# Design review: a nanobody against a SnoaL-like protein

The target is a SnoaL-like domain-containing protein from Actinomycetota.

Target sequence: MTEYNTPEMHQIEMLLYKYCDYVDRIATEELHDLFSEDAVIDYGFNRIFSGREAIVNLLSSRLCLYSATSHHLSNVQITNLTTNTAECSSYIYAWHQLENGSTAEVWGRYFDQVVKENTSWKISKRTIRAAGSRGFTTPDNLPSAFEPIVRNQG

Starting nanobody, numbered sequentially along the chain: QVQLVESGGGSVQAGGSLRLSCAASGSTSSIIMRAWFRQAPGKGREGVAVIAKNAAIADAVKGRFTISQDNAKNTLYLQMNSLKPEDTAMYYCAALTKIPIFWDWFDPEAYDYWGQGTQVTVSS

In silico complex, binder last:
Amino acid sequence: MTEYNTPEMHQIEMLLYKYCDYVDRIATEELHDLFSEDAVIDYGFNRIFSGREAIVNLLSSRLCLYSATSHHLSNVQITNLTTNTAECSSYIYAWHQLENGSTAEVWGRYFDQVVKENTSWKISKRTIRAAGSRGFTTPDNLPSAFEPIVRNQG
Amino acid sequence: QVQLVESGGGSVQAGGSLRLSCAASGSTSSIIMRAWFRQAPGKGREGVAVIAKNAAIADAVKGRFTISQDNAKNTLYLQMNSLKPEDTAMYYCAALTKIPIFWDWFDPEAYDYWGQGTQVTVSS
């Protein structure tokens, strides 16, 4: 039976924080180290991106169009921790600015699967859902810019 | 609201060059990104090149096509060199005024304004 705040849990939290640092600095080579080779990102509305190279290229291409970004991750919960796998949930706030001064932001959740490869934890799956957003285009065939978090009580 | 008008299309032999222009008018200060798309007969509309702060060029035309813009004239350009018969298509100018949540800058559904197109025909 493991302690409440194990070294593995700390390493997994650091993985999630590094993601925010690396995307805000567009640290493309370091971003490679955060994802497993066959990693998957699910942006909702059936928009799924598979493979580490595709994910890093997607992220770096999007981030290069902003003049600034700031990603803030909090409220990390780690469950189903084994010696080499875990499930995580976290809150994400991401602010983006374009060169013309306009901004876009999202208040969301990450639902992650992480795996330990050799000595390093890596993201193997990330599901992104939002409570809300501002400044992003809503595609004509969708009700919102981001697939929403399901709320149990209304 | 934004209006886009393409010009510069025409017929050229393989190996030749053309330069397309797209003049923007209206609320042009709201434009975040501009792009060129093309549609060959019987095919879907495909992205060719996009520009904002930096440019991205589709793999099929890398090394042959260059995108640029003149902000003083609100005009987007596509320089097309070493043209091949497979480049024959209707070429469309597109503009985006809000950021989509996914990146696929070559997805036509990301763009909210479109020109009427200009035909490029490359004979062998």
């Amino acid at each position: 039976m493991t302690e409440y705040n194990t070294p593995e849990m700390h390493q997994i939290e650091m993985l999630l924080y590094k993601y925010c640092d690396y995307v805000d600095r567009i640290a493309t080579e370091e971003l490679h180290d955060l994802f497993s080779e066959d990693a998957v990102i699910d942006y909702g509305f059936n928009r799924i991106f598979s493979g580490r190279e595709a994910i890093v290229n997607l992220l770096s291409s999007r981030l290069c169009l902003y003049s600034a970004t700031s990603h803030h991750l909090s409220n990390v919960q780690i469950t189903n921790l084994t010696t080499n796998t875990a499930e995580c949930s976290s809150y994400i706030y991401a602010w983006h600015q374009l060169e013309n001064g306009s901004t876009a932001e999202v208040w969301g959740r990450y639902f992650d699967q992480v795996v330990k490869e050799n000595t390093s934890w890596k993201i193997s799956k990330r599901t992104i859902r939002a409570a809300g957003s501002r400044g992003f285009t809503t595609p004509d065939n969708l009700p919102s810019a981001f697939e929403p978090i399901v709320r149990n009580q209304g | 609201q934004v209006q886009l008008v393409e010009s510069g299309g025409g017929s050229v032999q393989a190996g030749g060059s053309l330069r397309l222009s797209c003049a923007a008018s209206g609320s042009t200060s709201s434009i975040i990104m501009r792009a060129w798309f093309r549609q060959a007969p019987g095919k879907g509309r495909e992205g060719v090149a996009v520009i904002a702060k930096n440019a991205a060029i589709a793999d099929a035309v890398k090394g042959r096509f260059t995108i640029s813009q003149d902000n003083a004239k609100n005009t987007l350009y596509l320089q097309m060199n070493s043209l091949k018969p497979e480049d024959t298509a209707m070429y469309y100018c597109a503009a985006l005024t809000k950021i989509p949540i996914f990146w696929d800058w070559f997805d036509p559904e990301a763009y909210d304004y479109w020109g009427q197109g200009t035909q490029v025909t490359v004979s062998s």

The structures and binding effects described here, however plausible, are computed rather than measured.

## 1. Asn54 to Ser

Changing Asn54 to Ser in the binder's CDR2 leaves predicted affinity about the same. Neither version has a reliable placement on the target, so there are no contacts to compare. The starting nanobody remains the reference.

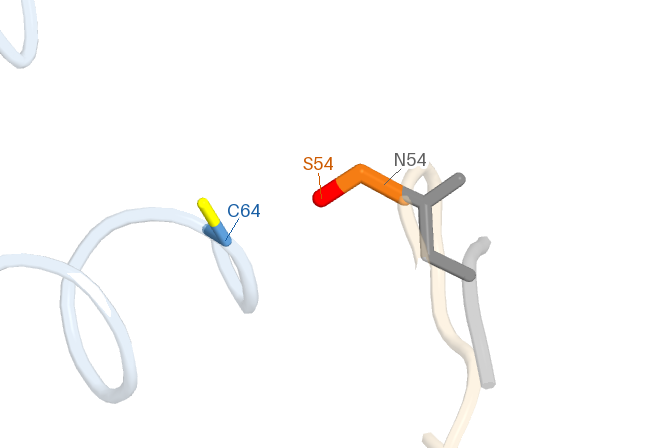
Asn54 to Ser beside target Cys64, with the old side chain gray, the new one orange and the target blue. Each close-up shows one of several predicted models, with close polar atoms joined by dashes; a bond that most other predictions lack is treated as absent in the text.

## 2. Ile32 to Leu

With Ile32 to Leu in CDR1, the nanobody is about as likely to bind, by the model. Leu32 rests against target Leu98, but this hydrophobic contact brings no evident advantage, and the edit is dropped.

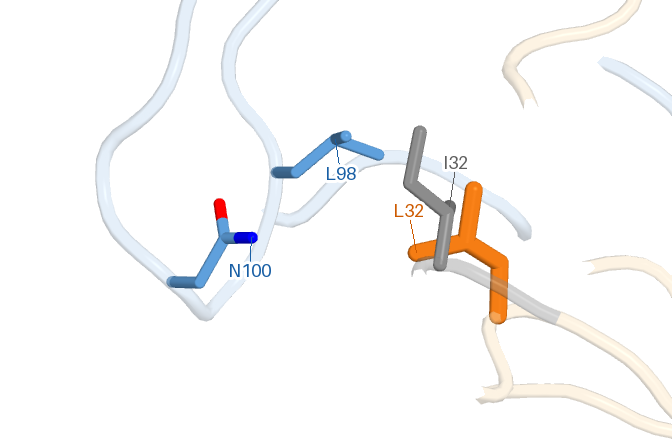
Ile32 to Leu, with target Leu98 and Asn100.

## 3. Ser29 to Leu

Ser29 to Leu, also in CDR1, is expected to leave affinity much as it was. The larger, nonpolar side chain still leaves the binder without a settled position, and the reference stands.

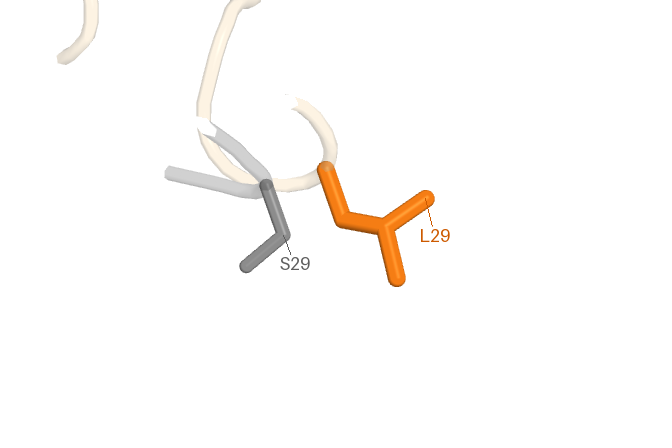
Ser29 to Leu, with no target residue near enough to draw.

## 4. Ile99 to Leu and Pro100 to Tyr

Together, Ile99 to Leu and Pro100 to Tyr in CDR3 are predicted to strengthen binding greatly. The previously uncertain placement becomes defined: binder Leu99 nestles against target Tyr66, Leu98 and Phe136, and forms a backbone-to-backbone hydrogen bond with target Thr137. Binder Tyr100 lies against that same threonine.

Removing proline's ring and moving the neighboring side chain's branch away from the backbone may let CDR3 align with this target loop. Neither edit can be credited alone, and both enter the new reference.

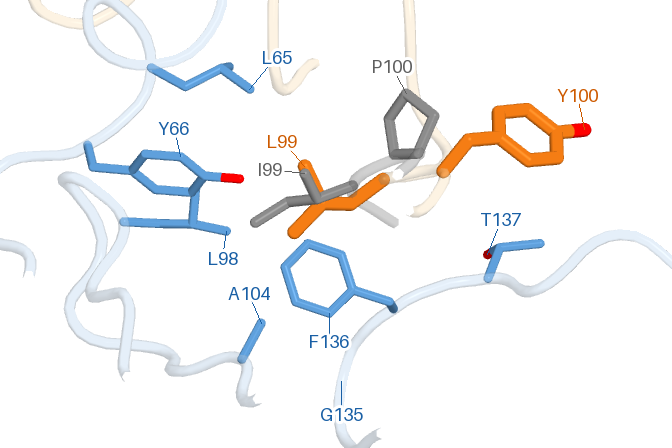
Ile99 to Leu and Pro100 to Tyr, with target residues including Tyr66, Leu98, Phe136 and Thr137.

## 5. Trp105 to Pro

Predicted affinity is far higher after Trp105 to Pro in CDR3. Tryptophan lay against target Arg62 and Leu65, whereas proline sits on Ser61 and Arg62 in the same helical stretch. Binder Ile32 and Leu99 now reach target Leu65, and binder Met33 meets target Cys64.

The compact ring may steady the loop and let its neighbors approach. That apparently outweighs losing binder Trp103's contacts with target Phe45 and Arg47, and binder Asp107's salt bridge to that arginine. This design becomes the reference.

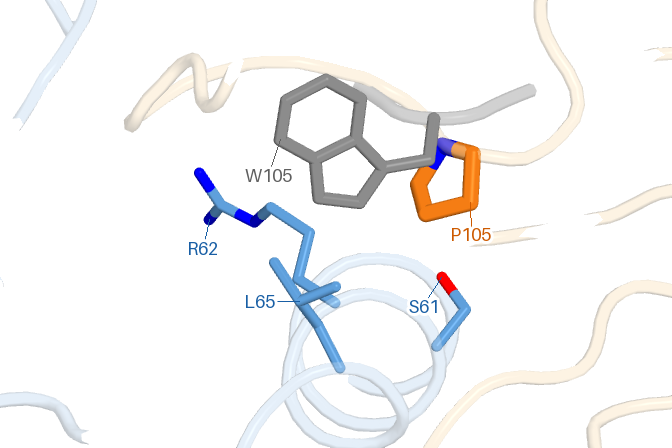
Trp105 to Pro, with target Ser61, Arg62 and Leu65.

## 6. Ile101 to Thr and Phe106 to Val

The CDR3 pair Ile101 to Thr and Phe106 to Val is expected to reduce affinity sharply. Thr101 keeps isoleucine's backbone hydrogen bond to target Arg62 and its contacts with target Phe136 and Phe146, even adding a hydrogen bond to the backbone of target Ala145. Val106, however, loses phenylalanine's hold on target Ser61. Binder Lys53 also parts from target Glu99, and binder Leu99 from target Leu65.

Either a polar group among aromatic rings or the shorter reach at 106 could be responsible. Neither edit is kept.

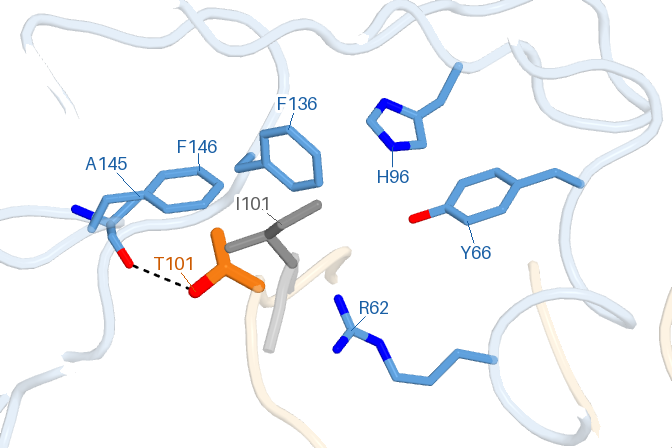
Ile101 to Thr, with target residues including Arg62, Phe136, Ala145 and Phe146.

## 7. Ile32 to Asn and Ile101 to Asn

A binder carrying Ile32 to Asn and Ile101 to Asn is much less likely to bind, by the model. Asn32 only grazes target Leu65 and Leu98, where isoleucine sat snugly, and binder Met33 loses target Cys64. Asn101 retains the contacts with target Arg62, Phe136 and Phe146.

Amides are costly to strip of water and probably suit these nonpolar patches poorly, though the two effects cannot be separated. The reference is unchanged.

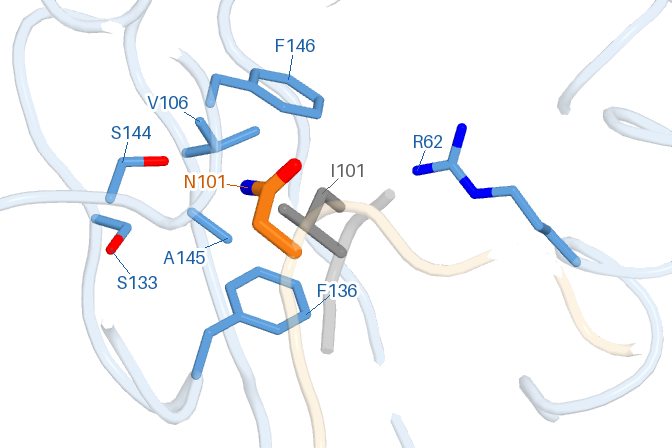
Ile101 to Asn, with target residues including Arg62, Phe136 and Phe146.

## 8. Leu99 to Met and Pro105 to Leu

Combining Leu99 to Met with Pro105 to Leu is predicted to weaken binding substantially. Met99 trades target Leu65 for Leu98 and Ala104 while staying bonded to target Thr137. Leu105 touches the same residues as proline, but binder Ala56 loses target Ser61 and binder Asp104 loses target Leu58. This suggests a poorer fit along the helix, and both edits are set aside.

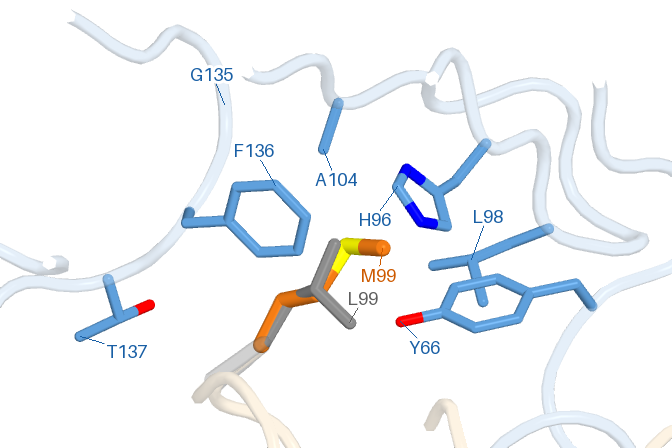
Leu99 to Met, with target residues including Tyr66, Leu98, Ala104 and Thr137.

## 9. Leu99 to Tyr

With Leu99 to Tyr, predicted affinity is far lower. The backbone bond to target Thr137 survives, but leucine's packing against target Leu65, Tyr66 and Phe136 disappears, as does binder Lys53's contact with Tyr66. The rigid ring seems too bulky for this site, so the reference keeps leucine.

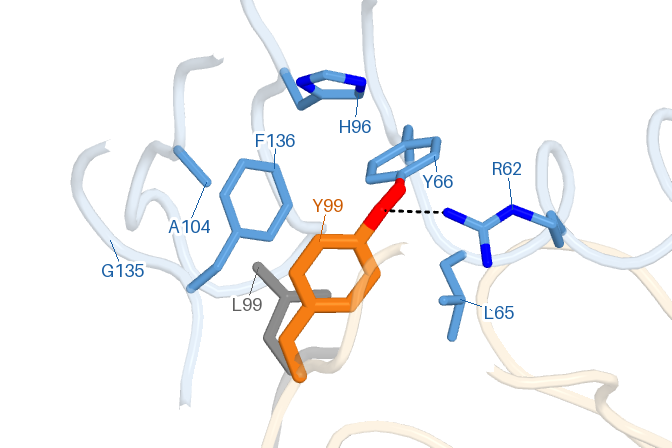
Leu99 to Tyr, with target residues including Leu65, Tyr66 and Phe136.

## 10. Leu99 to Met

On its own, Leu99 to Met has little effect on predicted affinity. Flexible, nonpolar methionine keeps target Tyr66, Phe136 and Thr137 as partners, again exchanging Leu65 for Leu98 and Ala104. Binder Lys53 gains a salt bridge to target Glu99.

This tolerance points to Pro105 to Leu, alone or in combination, as the likely liability in design 8. The reference stays.

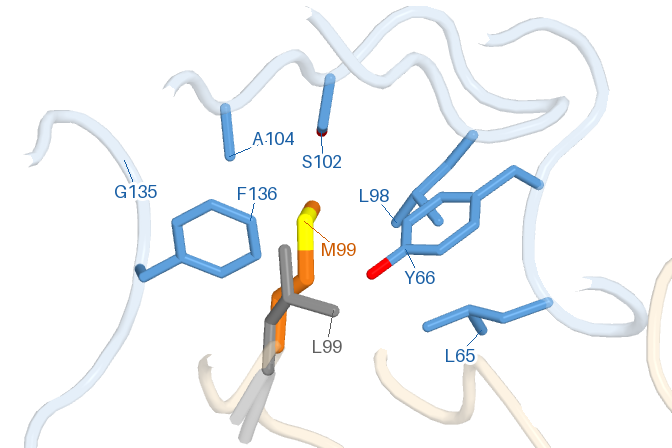
Leu99 to Met, with target residues including Leu65, Tyr66, Ala104 and Phe136.

## 11. Trp103 to Gly

Trp103 to Gly in CDR3 is expected to enhance affinity. Tryptophan's packing against target Arg62 and Leu65 gives way to a hydrogen bond from glycine's backbone to Arg62. Binder Ala52 and Leu99 also lose target Leu65. Glycine's small size and backbone freedom may let the loop settle around the arginine, repaying the lost packing. The edit joins the reference.

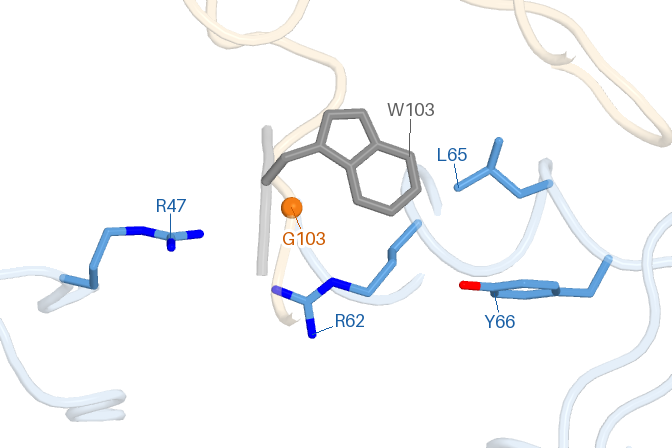
Trp103 to Gly, with target Arg47, Arg62, Leu65 and Tyr66.

## 12. Asn54 to Val

Asn54 to Val makes the nanobody less likely to bind, by the model. Valine still touches target Cys64 but lacks asparagine's backbone-to-backbone hydrogen bond with it, and binder Ile32 slips off target Leu98. Branching close to the backbone may disfavor the CDR2 shape that this bond needs. Serine's neutral result in design 1 says little here, since that binder had no defined placement. Asn54 is retained.

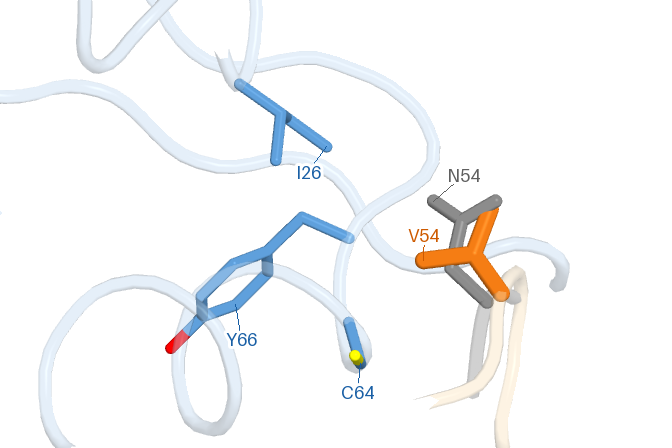
Asn54 to Val, with target Ile26, Cys64 and Tyr66.

## 13. Lys98 to Glu and Gly103 to Trp

Predicted affinity is lower when Lys98 to Glu accompanies Gly103 to Trp in CDR3. Glu98 packs against and hydrogen-bonds to target Thr137, which lysine only brushed, and binder Ala52 regains target Leu65. Trp103 forfeits the backbone bond to target Arg62 and merely skims target Arg47, Leu58 and Arg62.

Design 11 makes tryptophan the likelier cause, although glutamate is untested alone. Neither edit is carried forward.

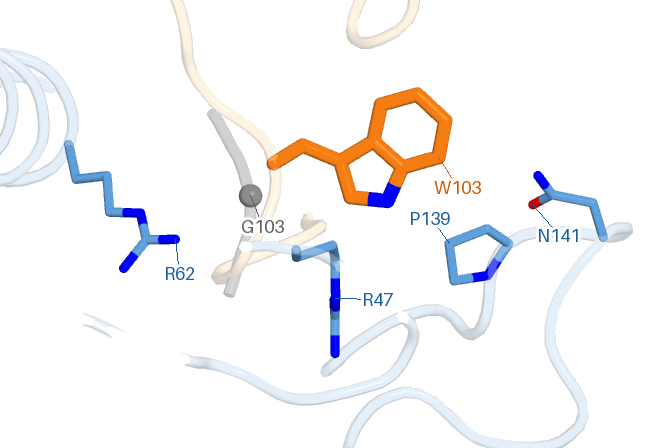
Gly103 to Trp, with target Arg47, Arg62, Pro139 and Asn141.

## 14. Asp59 to Glu

Asp59 to Glu in CDR2 is predicted neither to strengthen nor to weaken binding appreciably. Aspartate's hydrogen bond to target Asn57 is lost, and the longer glutamate finds no lasting partner, suggesting that the bond contributes little. The reference keeps aspartate.

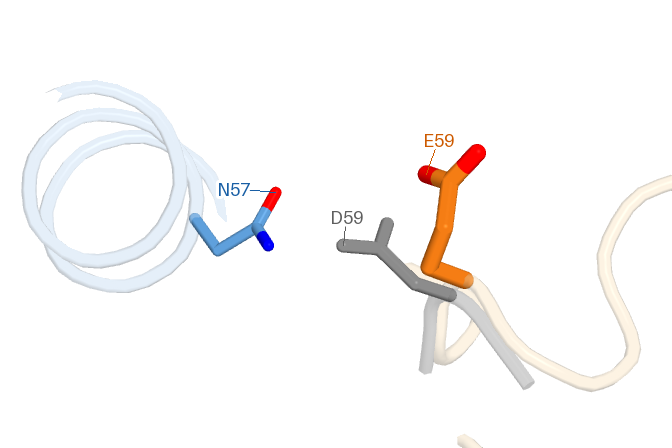
Asp59 to Glu, with target Asn57.

## 15. Leu96 to Ala

After Leu96 to Ala in CDR3, expected affinity is essentially unchanged. Leucine hardly reached target Leu65, and alanine makes no stable contact. Binder Ala52 and Leu99 pick up Leu65 while binder Met33 loses target Cys64, shifts that may cancel. The edit is not adopted.

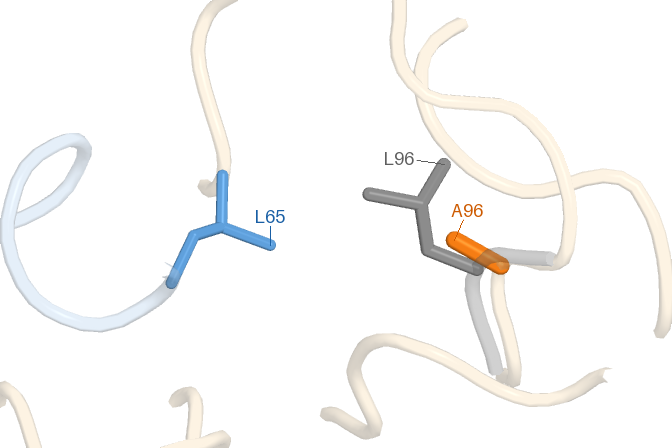
Leu96 to Ala, with target Leu65.

## The resulting design and what the target favors

Design 11 is the best overall, carrying Ile99 to Leu, Pro100 to Tyr, Trp103 to Gly and Trp105 to Pro. Its interface is confidently modelled, and its predicted affinity is far higher than the starting nanobody's.

Final sequence: QVQLVESGGGSVQAGGSLRLSCAASGSTSSIIMRAWFRQAPGKGREGVAVIAKNAAIADAVKGRFTISQDNAKNTLYLQMNSLKPEDTAMYYCAALTKLYIFGDPFDPEAYDYWGQGTQVTVSS

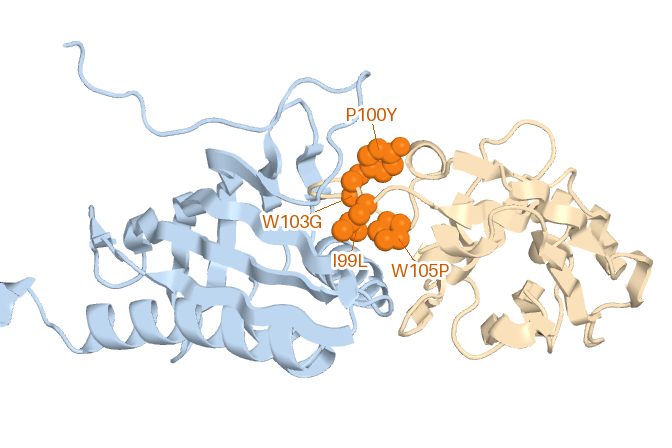
The final complex, with the target pale blue, the binder pale orange and side chains that differ from the start as orange spheres.

The predictions favor a hydrophobic CDR3 whose backbone pairs with target Thr137 through binder positions 99 and 101. Position 99 suits leucine or methionine against target Tyr66 and Phe136. Binder Tyr100 covers target Thr137 and Pro139, while binder Ile101 meets target Val106, Phe136 and Phe146. Binder Phe102, never varied, lies against target strand residues Tyr43, Val106, Ile128 and Ala130.

Around target Ser61 and Arg62, the model prefers compact binder residues, with glycine at 103 and proline at 105, alongside Phe106. Outside CDR3, it favors keeping nonpolar Ile32 and Met33 on target Leu65, and the backbones of binder Lys53 and Asn54 bonded to target Cys64.

In the binder, the predictions argue against tyrosine at 99, tryptophan at 103 or 105, and valine at 54. Leucine at 105, polar residues at 32 or 101, and valine at 106 also look unfavorable, though that evidence comes only from paired edits.